# A nanobody against chloramphenicol phosphotransferase

The surface this nanobody covers on chloramphenicol phosphotransferase from Rhizobium leguminosarum consists mainly of a helix and a β-strand near the end of the target sequence shown. The helix presents mostly nonpolar side chains, while the strand offers both side chains and backbone groups that can form hydrogen bonds.

Target: MGVRIVLIGFPGVGKLTIAKELSAMVSAKIVDNHWVNNPILRLLDEDGTAPLPKGIWEFTGPVRQTVLDAITAYAPSANFIFTHAGLEGDERSLRTFQQIAGAAEGCDAVLVPVRLL

Starting nanobody: QVQLVESGGGSVQAGGSLRLSCAASGNTDSIYIMGWFRQGPGKEREGVASIRISDGSTYYTDSVKGRFTISQDNAKNTIYLQMNSLKPEDTAMYFCAGLAVEPFGGFRILLGMYWGRGTQVTVSS

This is the structural model for those sequences.
Amino acid sequence: MGVRIVLIGFPGVGKLTIAKELSAMVSAKIVDNHWVNNPILRLLDEDGTAPLPKGIWEFTGPVRQTVLDAITAYAPSANFIFTHAGLEGDERSLRTFQQIAGAAEGCDAVLVPVRLL
Amino acid sequence: QVQLVESGGGSVQAGGSLRLSCAASGNTDSIYIMGWFRQGPGKEREGVASIRISDGSTYYTDSVKGRFTISQDNAKNTIYLQMNSLKPEDTAMYFCAGLAVEPFGGFRILLGMYWGRGTQVTVSS
């Protein structure tokens, strides 16, 4: 039975630093949210300063789902750590969390959400 | 705050055994996972073994599987690392670490990652 840890916090709160330490502790692989979003966002914005078309976010969810499907197919019992911005009240952040949670439920993995303040 | 104190390090010949202990004090109810890291000469620090306090689930790095065993005594707020069939490659400073969290709704709030000062293990040929 695999563990799916979700580290939630604003940029700059040390999510990746904690992810690396925890990854070593529980023998987990890290899935950084930038690795999922950037293949799409970098098509239009190289440094994060330009406004993005409102519809571009329709494409990041399917990329995330493809990554999650690969985990379910080939490494369902392995441990993973996801990083997530987790903005309160943000519908995209909630959908992202729900997407990760649904994938964990679908392969009987244990979801462990941890917020960094 | 959580304080972690390691003991049990020492020198041993290859093939020997040692048992490390890590005693936790302070806000020990907040500890979710405890475990061991090590750092050998000229190497980066690496995880060795860990245990989730609530249910005893264990994790091991591949190089120690079958040789090292992590265990807990919750009455003493202590974890142990039984190290058997030691090799010169196991020579390192061994650090105890603990991840402390506080439950909040369906989430956990990270309180911190706490570290001991380390205990030296030296395995000679």
């Amino acid at each position: 039975m695999g563990v799916r840890i979700v580290l939630i916090g604003f940029p700059g709160v040390g999510k990746l630093t904690i992810a690396k330490e925890l990854s070593a502790m529980v023998s987990a692989k890290i899935v950084d949210n930038h690795w999922v979003n950037n293949p799409i966002l970098r098509l239009l914005d190289e440094d994060g300063t330009a406004p993005l078309p409102k519809g571009i976010w329709e494409f990041t969810g399917p990329v995330r789902q493809t990554v999650l499907d690969a985990i379910t197919a080939y490494a369902p019992s392995a441990n993973f750590i996801f990083t997530h911005a987790g903005l309160e009240g943000d519908e995209r952040s909630l959908r992202t969390f729900q997407q990760i949670a649904g994938a964990a439920e679908g392969c009987d993995a244990v979801l462990v959400p941890v917020r960094l303040l | 705050q959580v304080q972690l104190v390691e003991s049990g390090g020492g020198s041993v010949q290859a093939g020997g055994s040692l048992r490390l202990s890590c005693a936790a004090s302070g806000n020990t109810d907040s500890i979710y996972i405890m475990g061991w890291f090590r750092q050998g000469p000229g190497k980066e620090r690496e995880g060795v073994a860990s245990i989730r306090i609530s249910d005893g689930s264990t994790y091991y790095t591949d190089s120690v599987k079958g040789r090292f065993t992590i265990s807990q005594d919750n009455a003493k707020n202590t974890i142990y690392l039984q190290m058997n069939s030691l090799k010169p490659e196991d020579t390192a400073m061994y650090f105890c670490a603990g991840l402390a969290v506080e439950p909040f709704g369906g989430f956990r709030i990270l309180l911190g990652m706490y570290w001991g000062r380390g205990t030296q293990v030296t395995v000679s040929s």

Nothing here is measured in a lab: all structures and outcomes are computational predictions. Residues are numbered sequentially along each chain, without an antibody numbering scheme.

In the starting complex, binder residues 107–110 in CDR3 run along the target strand around V112–L116. Binder I33, F37, S50 and M113 gather around M25 of the target helix. Each mutant is compared with the reference, the best design so far, which is initially the starting nanobody.

## The target strand and the end of the helix

Mutant 1 combines F107W and R108Q in CDR3. There is reason to expect that the pair makes binding much weaker. In the reference, binder F107 lies against target I8, F97 and P113. Binder R108 rests on target V112 and V114, and its backbone hydrogen-bonds to that of target P113 and R115. Tryptophan needs more room than phenylalanine, and glutamine offers less surface than arginine. Either could matter, but the mutant has no reliable pose in which to check.

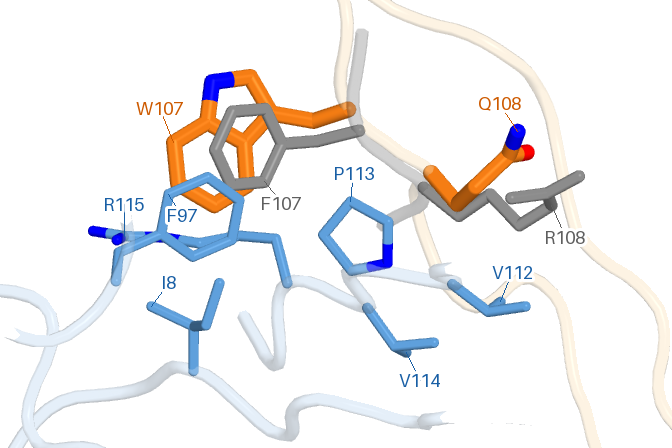
F107W and R108Q near target I8, F97 and V112–R115, with old side chains in gray, new ones in orange and target residues in blue. Throughout, dashed lines are the polar contacts of just the one model drawn; a bond that most other predictions lack is treated as absent in the text.

Mutant 2 carries I33F in CDR1 and L99S in CDR3. Its complex is predicted to be far less tight than the reference. Binder I33 originally touches target M25, and binder L99 touches target L22. The new contacts cannot be placed with confidence. Serine would strip a nonpolar partner from the helix, while phenylalanine adds bulk, and this mutant alone cannot separate those effects.

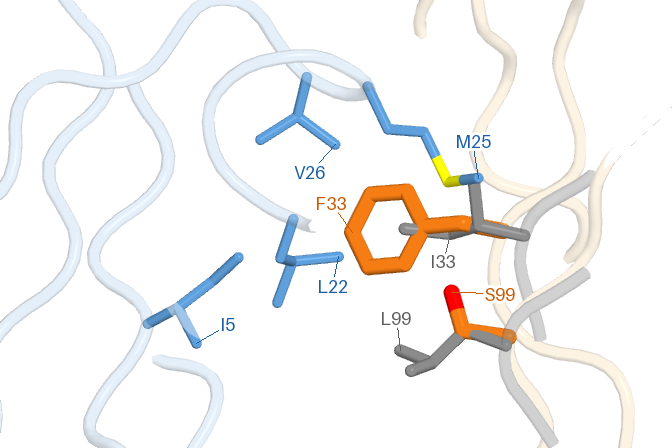
I33F and L99S beside target I5, L22, M25 and V26.

Were the binder to take on S50W in CDR2 and R108V, as in mutant 3, the expected result would be a large loss of binding. Binder S50 sits against target M25 and hydrogen-bonds to its backbone. Tryptophan removes the hydroxyl and may not fit there, while valine shortens the reach of position 108 toward target V112 and V114. No dependable arrangement emerges for the complex.

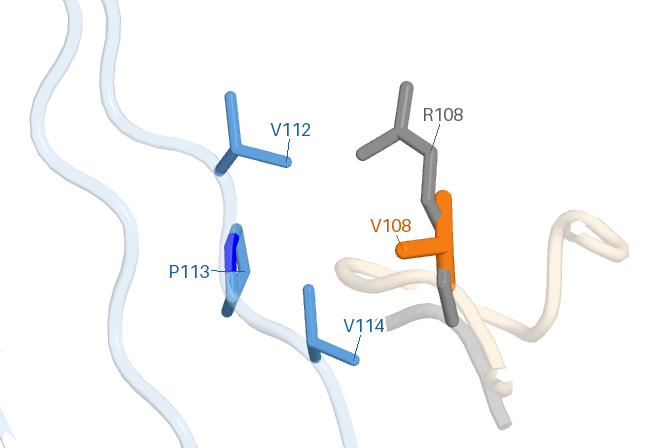
R108V beside target V112, P113 and V114.

For mutant 4, with G98D and R108G in CDR3, the predicted outcome is a strongly destabilized complex. Binder G98 only grazes target M25, so aspartate would put a charge near a nonpolar side chain. Glycine at 108 gives up the side chain covering target V112 and V114 and makes the backbone more flexible. Both explanations are inferences, since the mutant's placement is uncertain.

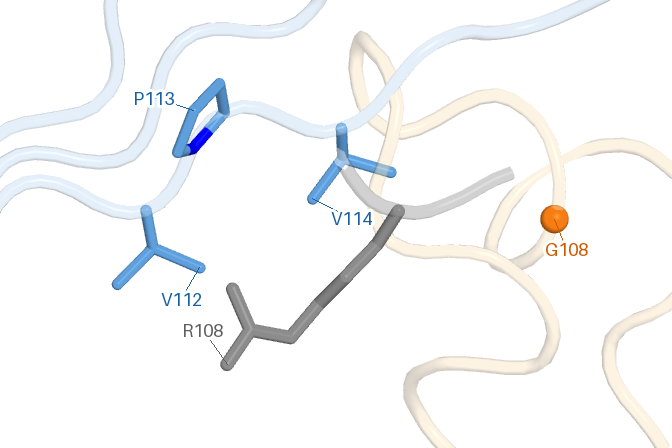
R108G beside target V112, P113 and V114, with the mutant laid onto the reference pose.

With I33L and S50L applied in mutant 5, binding is presumably much reduced, and the prediction settles on no clear pose. Both original binder residues touch target M25. Leucine at 33 keeps the size of isoleucine but moves its branch point. Leucine at 50 is bulkier than serine and cannot make its side-chain hydrogen bond. A nonpolar neighbor evidently does not make every nonpolar replacement suitable.

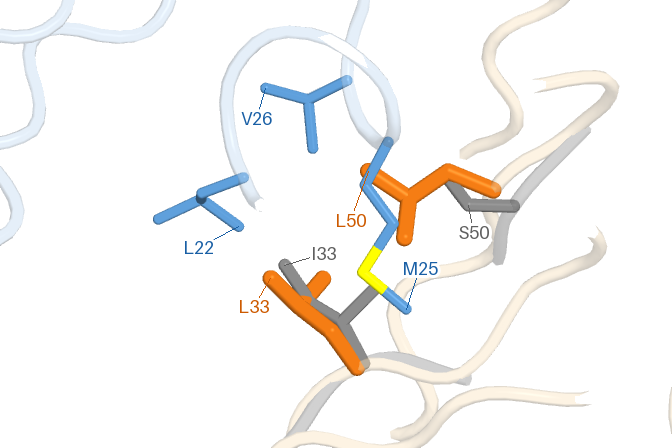
I33L and S50L near target L22, M25 and V26, with the mutant laid onto the reference pose.

Mutant 6 pairs S50N with G98F, which our model estimates greatly diminishes binding. Asparagine can donate a hydrogen bond, as binder S50 does to the backbone of target M25, but its length and geometry differ. Phenylalanine puts a whole ring where binder G98 has no side chain. Crowding around target M25 is plausible, though there is no trustworthy structure to show it.

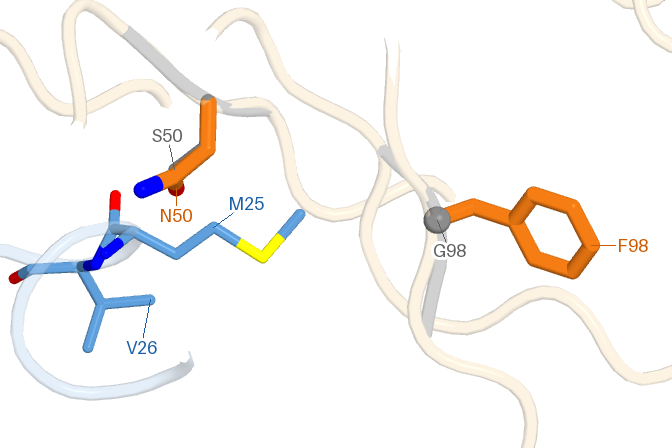
S50N and G98F near target M25 and V26, with the mutant laid onto the reference pose.

Mutant 7 has S50Y and F107H, and there is reason to expect much weaker binding. Tyrosine keeps a hydroxyl at binder position 50 but holds it far from where serine reaches the target backbone. Histidine is more polar than the phenylalanine that meets target I8, F97 and P113. The new contacts are unresolved. Every replacement of S50 has been larger and has fared poorly, which suggests limited space, although each came with a second change.

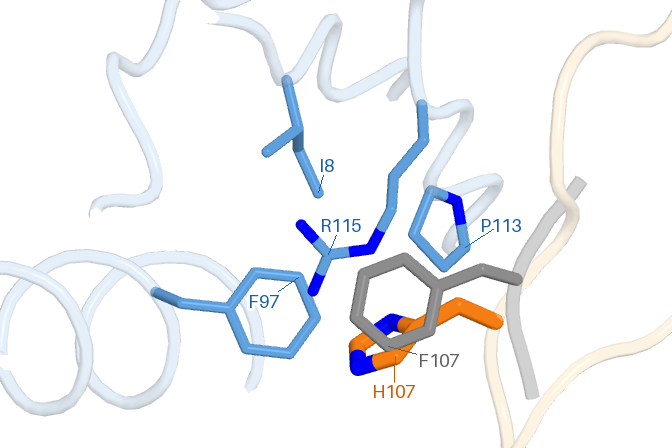
F107H near target I8, F97, P113 and R115.

Mutant 8 combines G35D in CDR1 with L110V in CDR3. Its complex is predicted to hold together far less well than the reference, with no well-defined pose. Binder G35 lies at the fringe of target M25, where a charge may be hard to bury. Binder L110 contacts target I18 and L116 and makes a backbone hydrogen bond with target R115. The shorter valine may fail to bridge helix and strand.

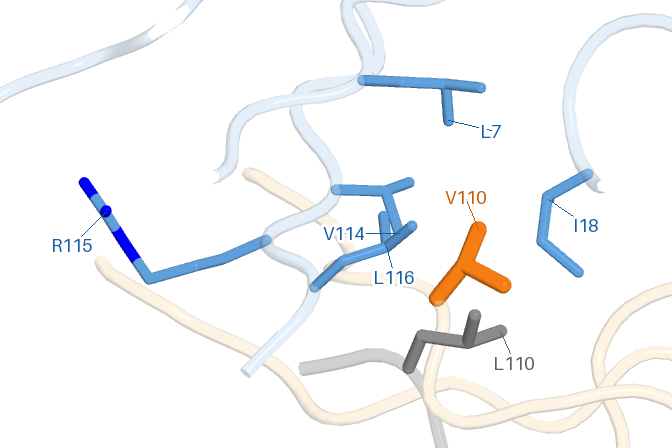
L110V among target L7, I18, V114, R115 and L116, with the mutant laid onto the reference pose.

Were the binder to take on both G35D and G98D, as in mutant 9, a large loss of binding would be predicted. Both glycines just brush target M25, and the aspartates cannot be placed reliably. They add bulk and like charges near a nonpolar residue, and could also disturb the nanobody's own fold. Slight contact does not imply spare room. The starting nanobody is still the reference.

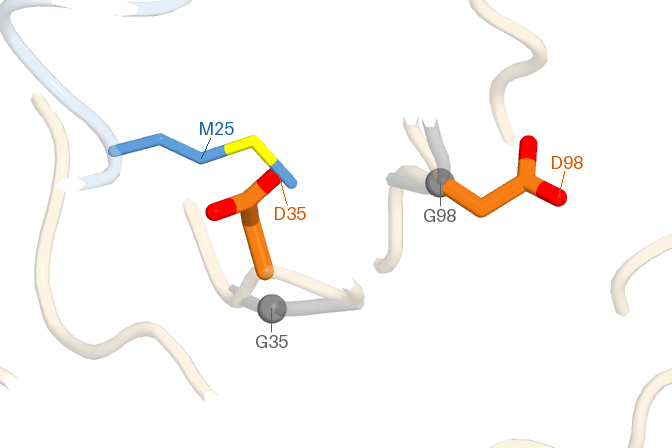
G35D and G98D near target M25, with the mutant laid onto the reference pose.

## The nonpolar patch around the helix

Mutant 10 carries I33F alone. The predicted outcome is a strongly stabilized complex. Where binder I33 touches only target M25, F33 reaches target I5, M25 and V26, and binder Y59 gains a contact with target N79. The ring appears to fill a nonpolar space between the helix and a neighboring strand. This also points to L99S as the likely liability in mutant 2. I33F is carried forward in the new reference.

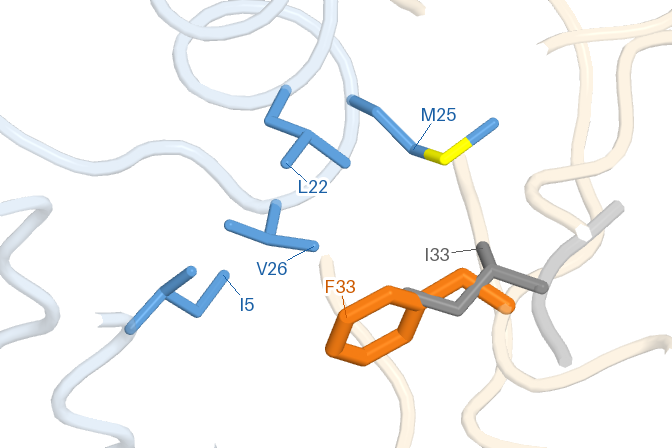
I33F beside target I5, L22, M25 and V26.

With F107I and M113F applied to CDR3 in mutant 11, predicted binding is enhanced. In the current reference, binder F107 touches target P113 and R115, and I107 does the same. Binder F113 likewise keeps the methionine's contacts with target E21 and M25. The unchanged partners do not explain the gain. A rigid ring may fit the helix better, or isoleucine may suit the strand, but neither is tested alone. Both changes join the reference.

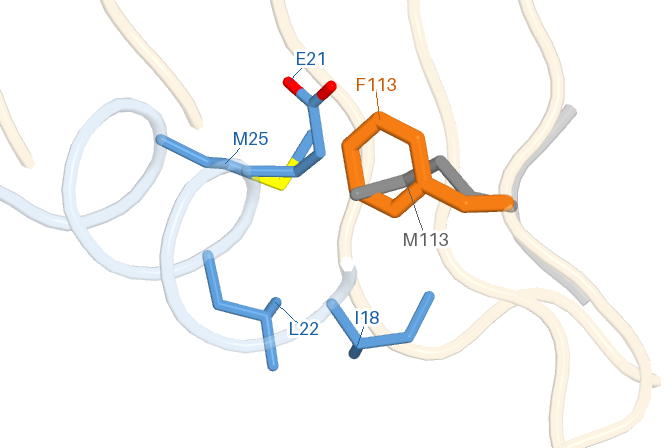
M113F beside target I18, E21, L22 and M25.

## CDR2 and the CDR3 contacts along the strand

Mutant 12 introduces Y59T in CDR2 and R108D. Our model estimates that these sharply diminish binding, leaving no convincing pose. Binder Y59 lies against target V26 and N79, which the shorter threonine may struggle to reach. Aspartate at 108 replaces a long side chain with a short, negatively charged one, probably a poor cover for target V112 and V114.

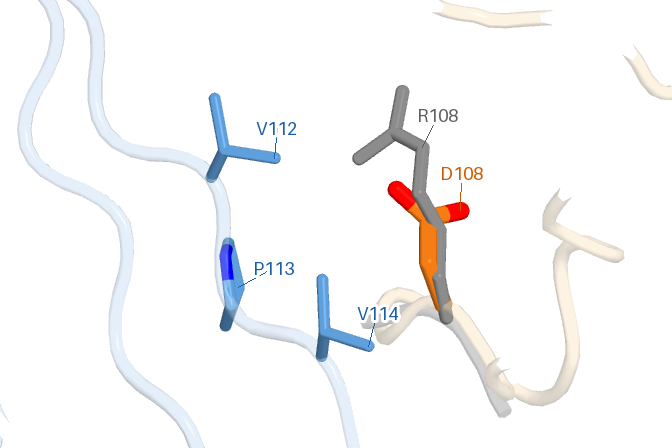
R108D beside target V112, P113 and V114.

Mutant 13 combines A97V and R108S in CDR3, and there is reason to expect weaker binding. Binder V97 makes fuller contact with target M25 than alanine does. Binder S108 keeps the backbone hydrogen bonds to target P113 and R115 but loses the packing against V112 and V114.

The rest of the interface shifts too. Binder F113 trades target M25 for I18 and L22, and binder Y60 gains a backbone hydrogen bond to target S27. Binder I109 loses target R115, and binder W115 loses target E21. Backbone pairing alone may be insufficient at 108, though A97V could also drive the rearrangement. Neither change is kept.

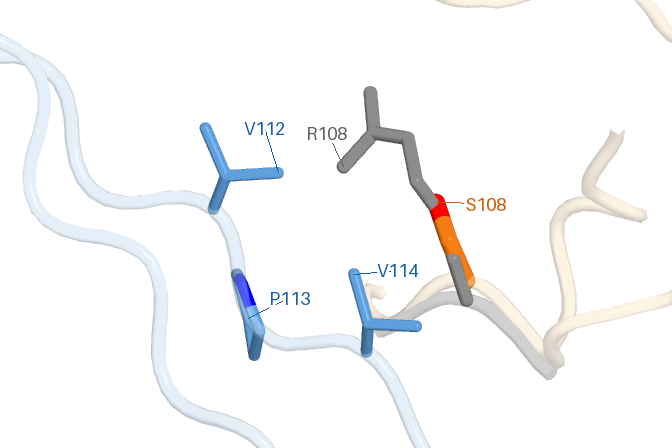
R108S beside target V112, P113 and V114.

Mutant 14 carries only Y59I, and its complex is predicted to be about as tight as the reference. Binder I59 keeps the contact with target V26 and gives up N79, while binder F113 picks up target L22. The aromatic ring and hydroxyl at 59 thus seem dispensable when a nonpolar side chain still meets V26. The reference retains Y59.

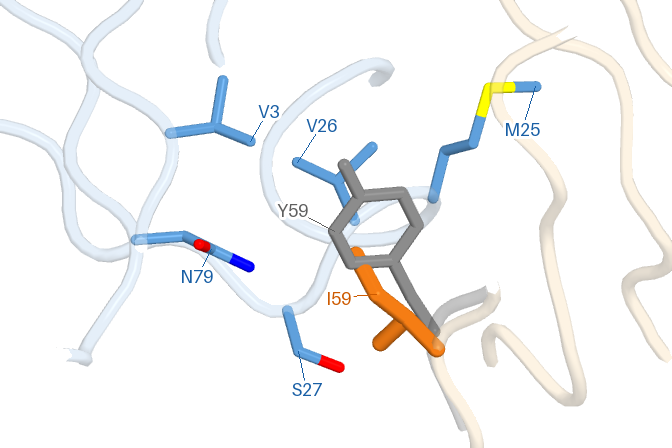
Y59I near target V3, M25, V26, S27 and N79.

Were the binder to take on L99F and R108Y, as in mutant 15, the predicted result would be improved binding. Binder F99 keeps the leucine's contact with target L22 and adds V114, spanning helix and strand. Binder Y108 preserves both the packing on target V112 and V114 and the backbone hydrogen bonds. Elsewhere, binder Y60 gains a backbone hydrogen bond to target S27, and binder F113 reaches target L22.

Position 108 therefore does not seem to need a positive charge. Arginine and tyrosine both offer a broad surface to the valines, which may be what the smaller replacements lack. The gain belongs to the pair, and both changes enter the reference.

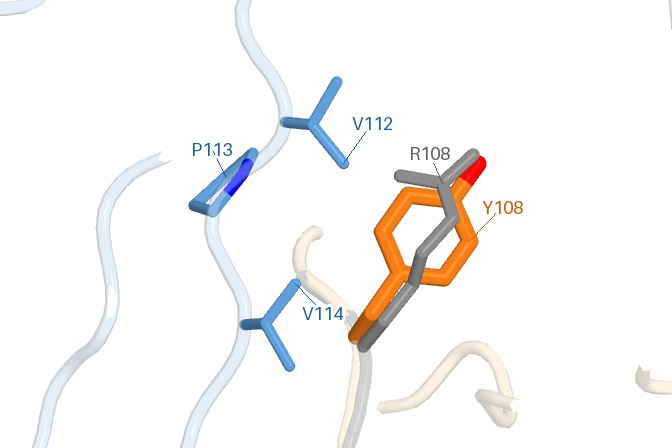
R108Y beside target V112, P113 and V114.

For mutant 16, with V101I and I109L in CDR3, the predicted outcome is an essentially unchanged complex. Binder position 101 still touches target V114, and position 109 still touches target R115 and L117. These conservative changes keep the same chemistry and the same partners, and neither is adopted.

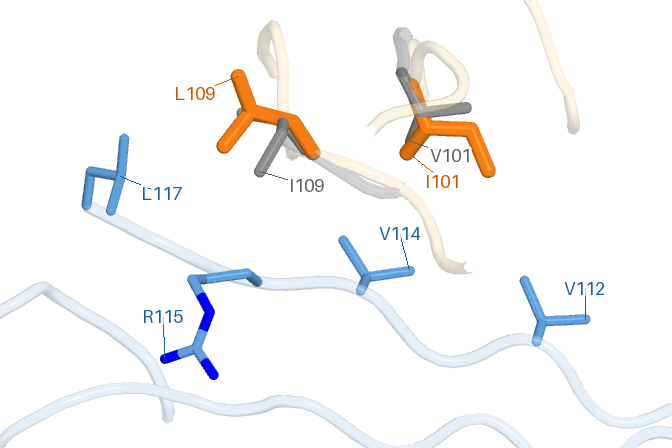
V101I and I109L near target V112, V114, R115 and L117.

## The interface as a whole

The best design is mutant 15, which carries I33F, L99F, F107I, R108Y and M113F. It has a confidently modelled interface and is predicted to bind far better than the starting nanobody.

Final nanobody: QVQLVESGGGSVQAGGSLRLSCAASGNTDSIYFMGWFRQGPGKEREGVASIRISDGSTYYTDSVKGRFTISQDNAKNTIYLQMNSLKPEDTAMYFCAGFAVEPFGGIYILLGFYWGRGTQVTVSS

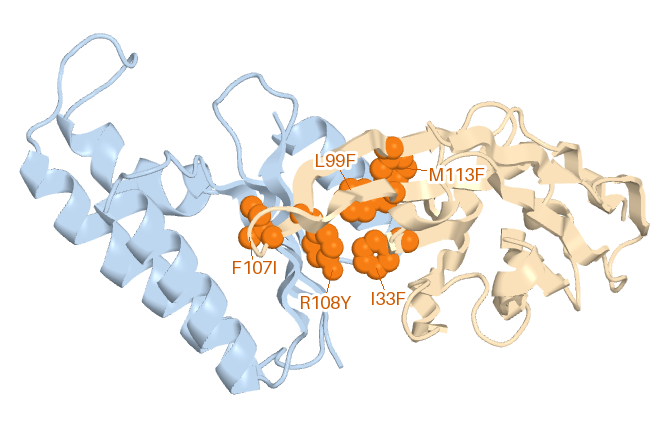
The whole final complex, with the target in pale blue, the binder in pale orange and the changed side chains as orange spheres.

The predictions favor broad nonpolar coverage of the target helix. The clearest case is phenylalanine at binder position 33, which meets target I5, L22, M25 and V26 in the final complex. Phenylalanines at binder 99 and 113 add to this coverage, though each is supported only as part of a pair. At the helix's charged E21, binder R45 forms a salt bridge, which no mutant tests.

Along the target strand, the predictions favor keeping the backbone pairing of binder 108 and 110. Position 108 does best with a large side chain, tyrosine or arginine, over target V112 and V114, and leucine at 110 links target I18 and L116. Binder positions 59, 101, 107 and 109 accept aliphatic side chains.

Near target M25, the predictions favor staying small, with glycine at binder 35 and 98 and a hydrogen-bonding serine at 50. They argue against bulk or charge at those sites, serine at 99 and short side chains at 108, with the caution that all these warnings come from paired changes.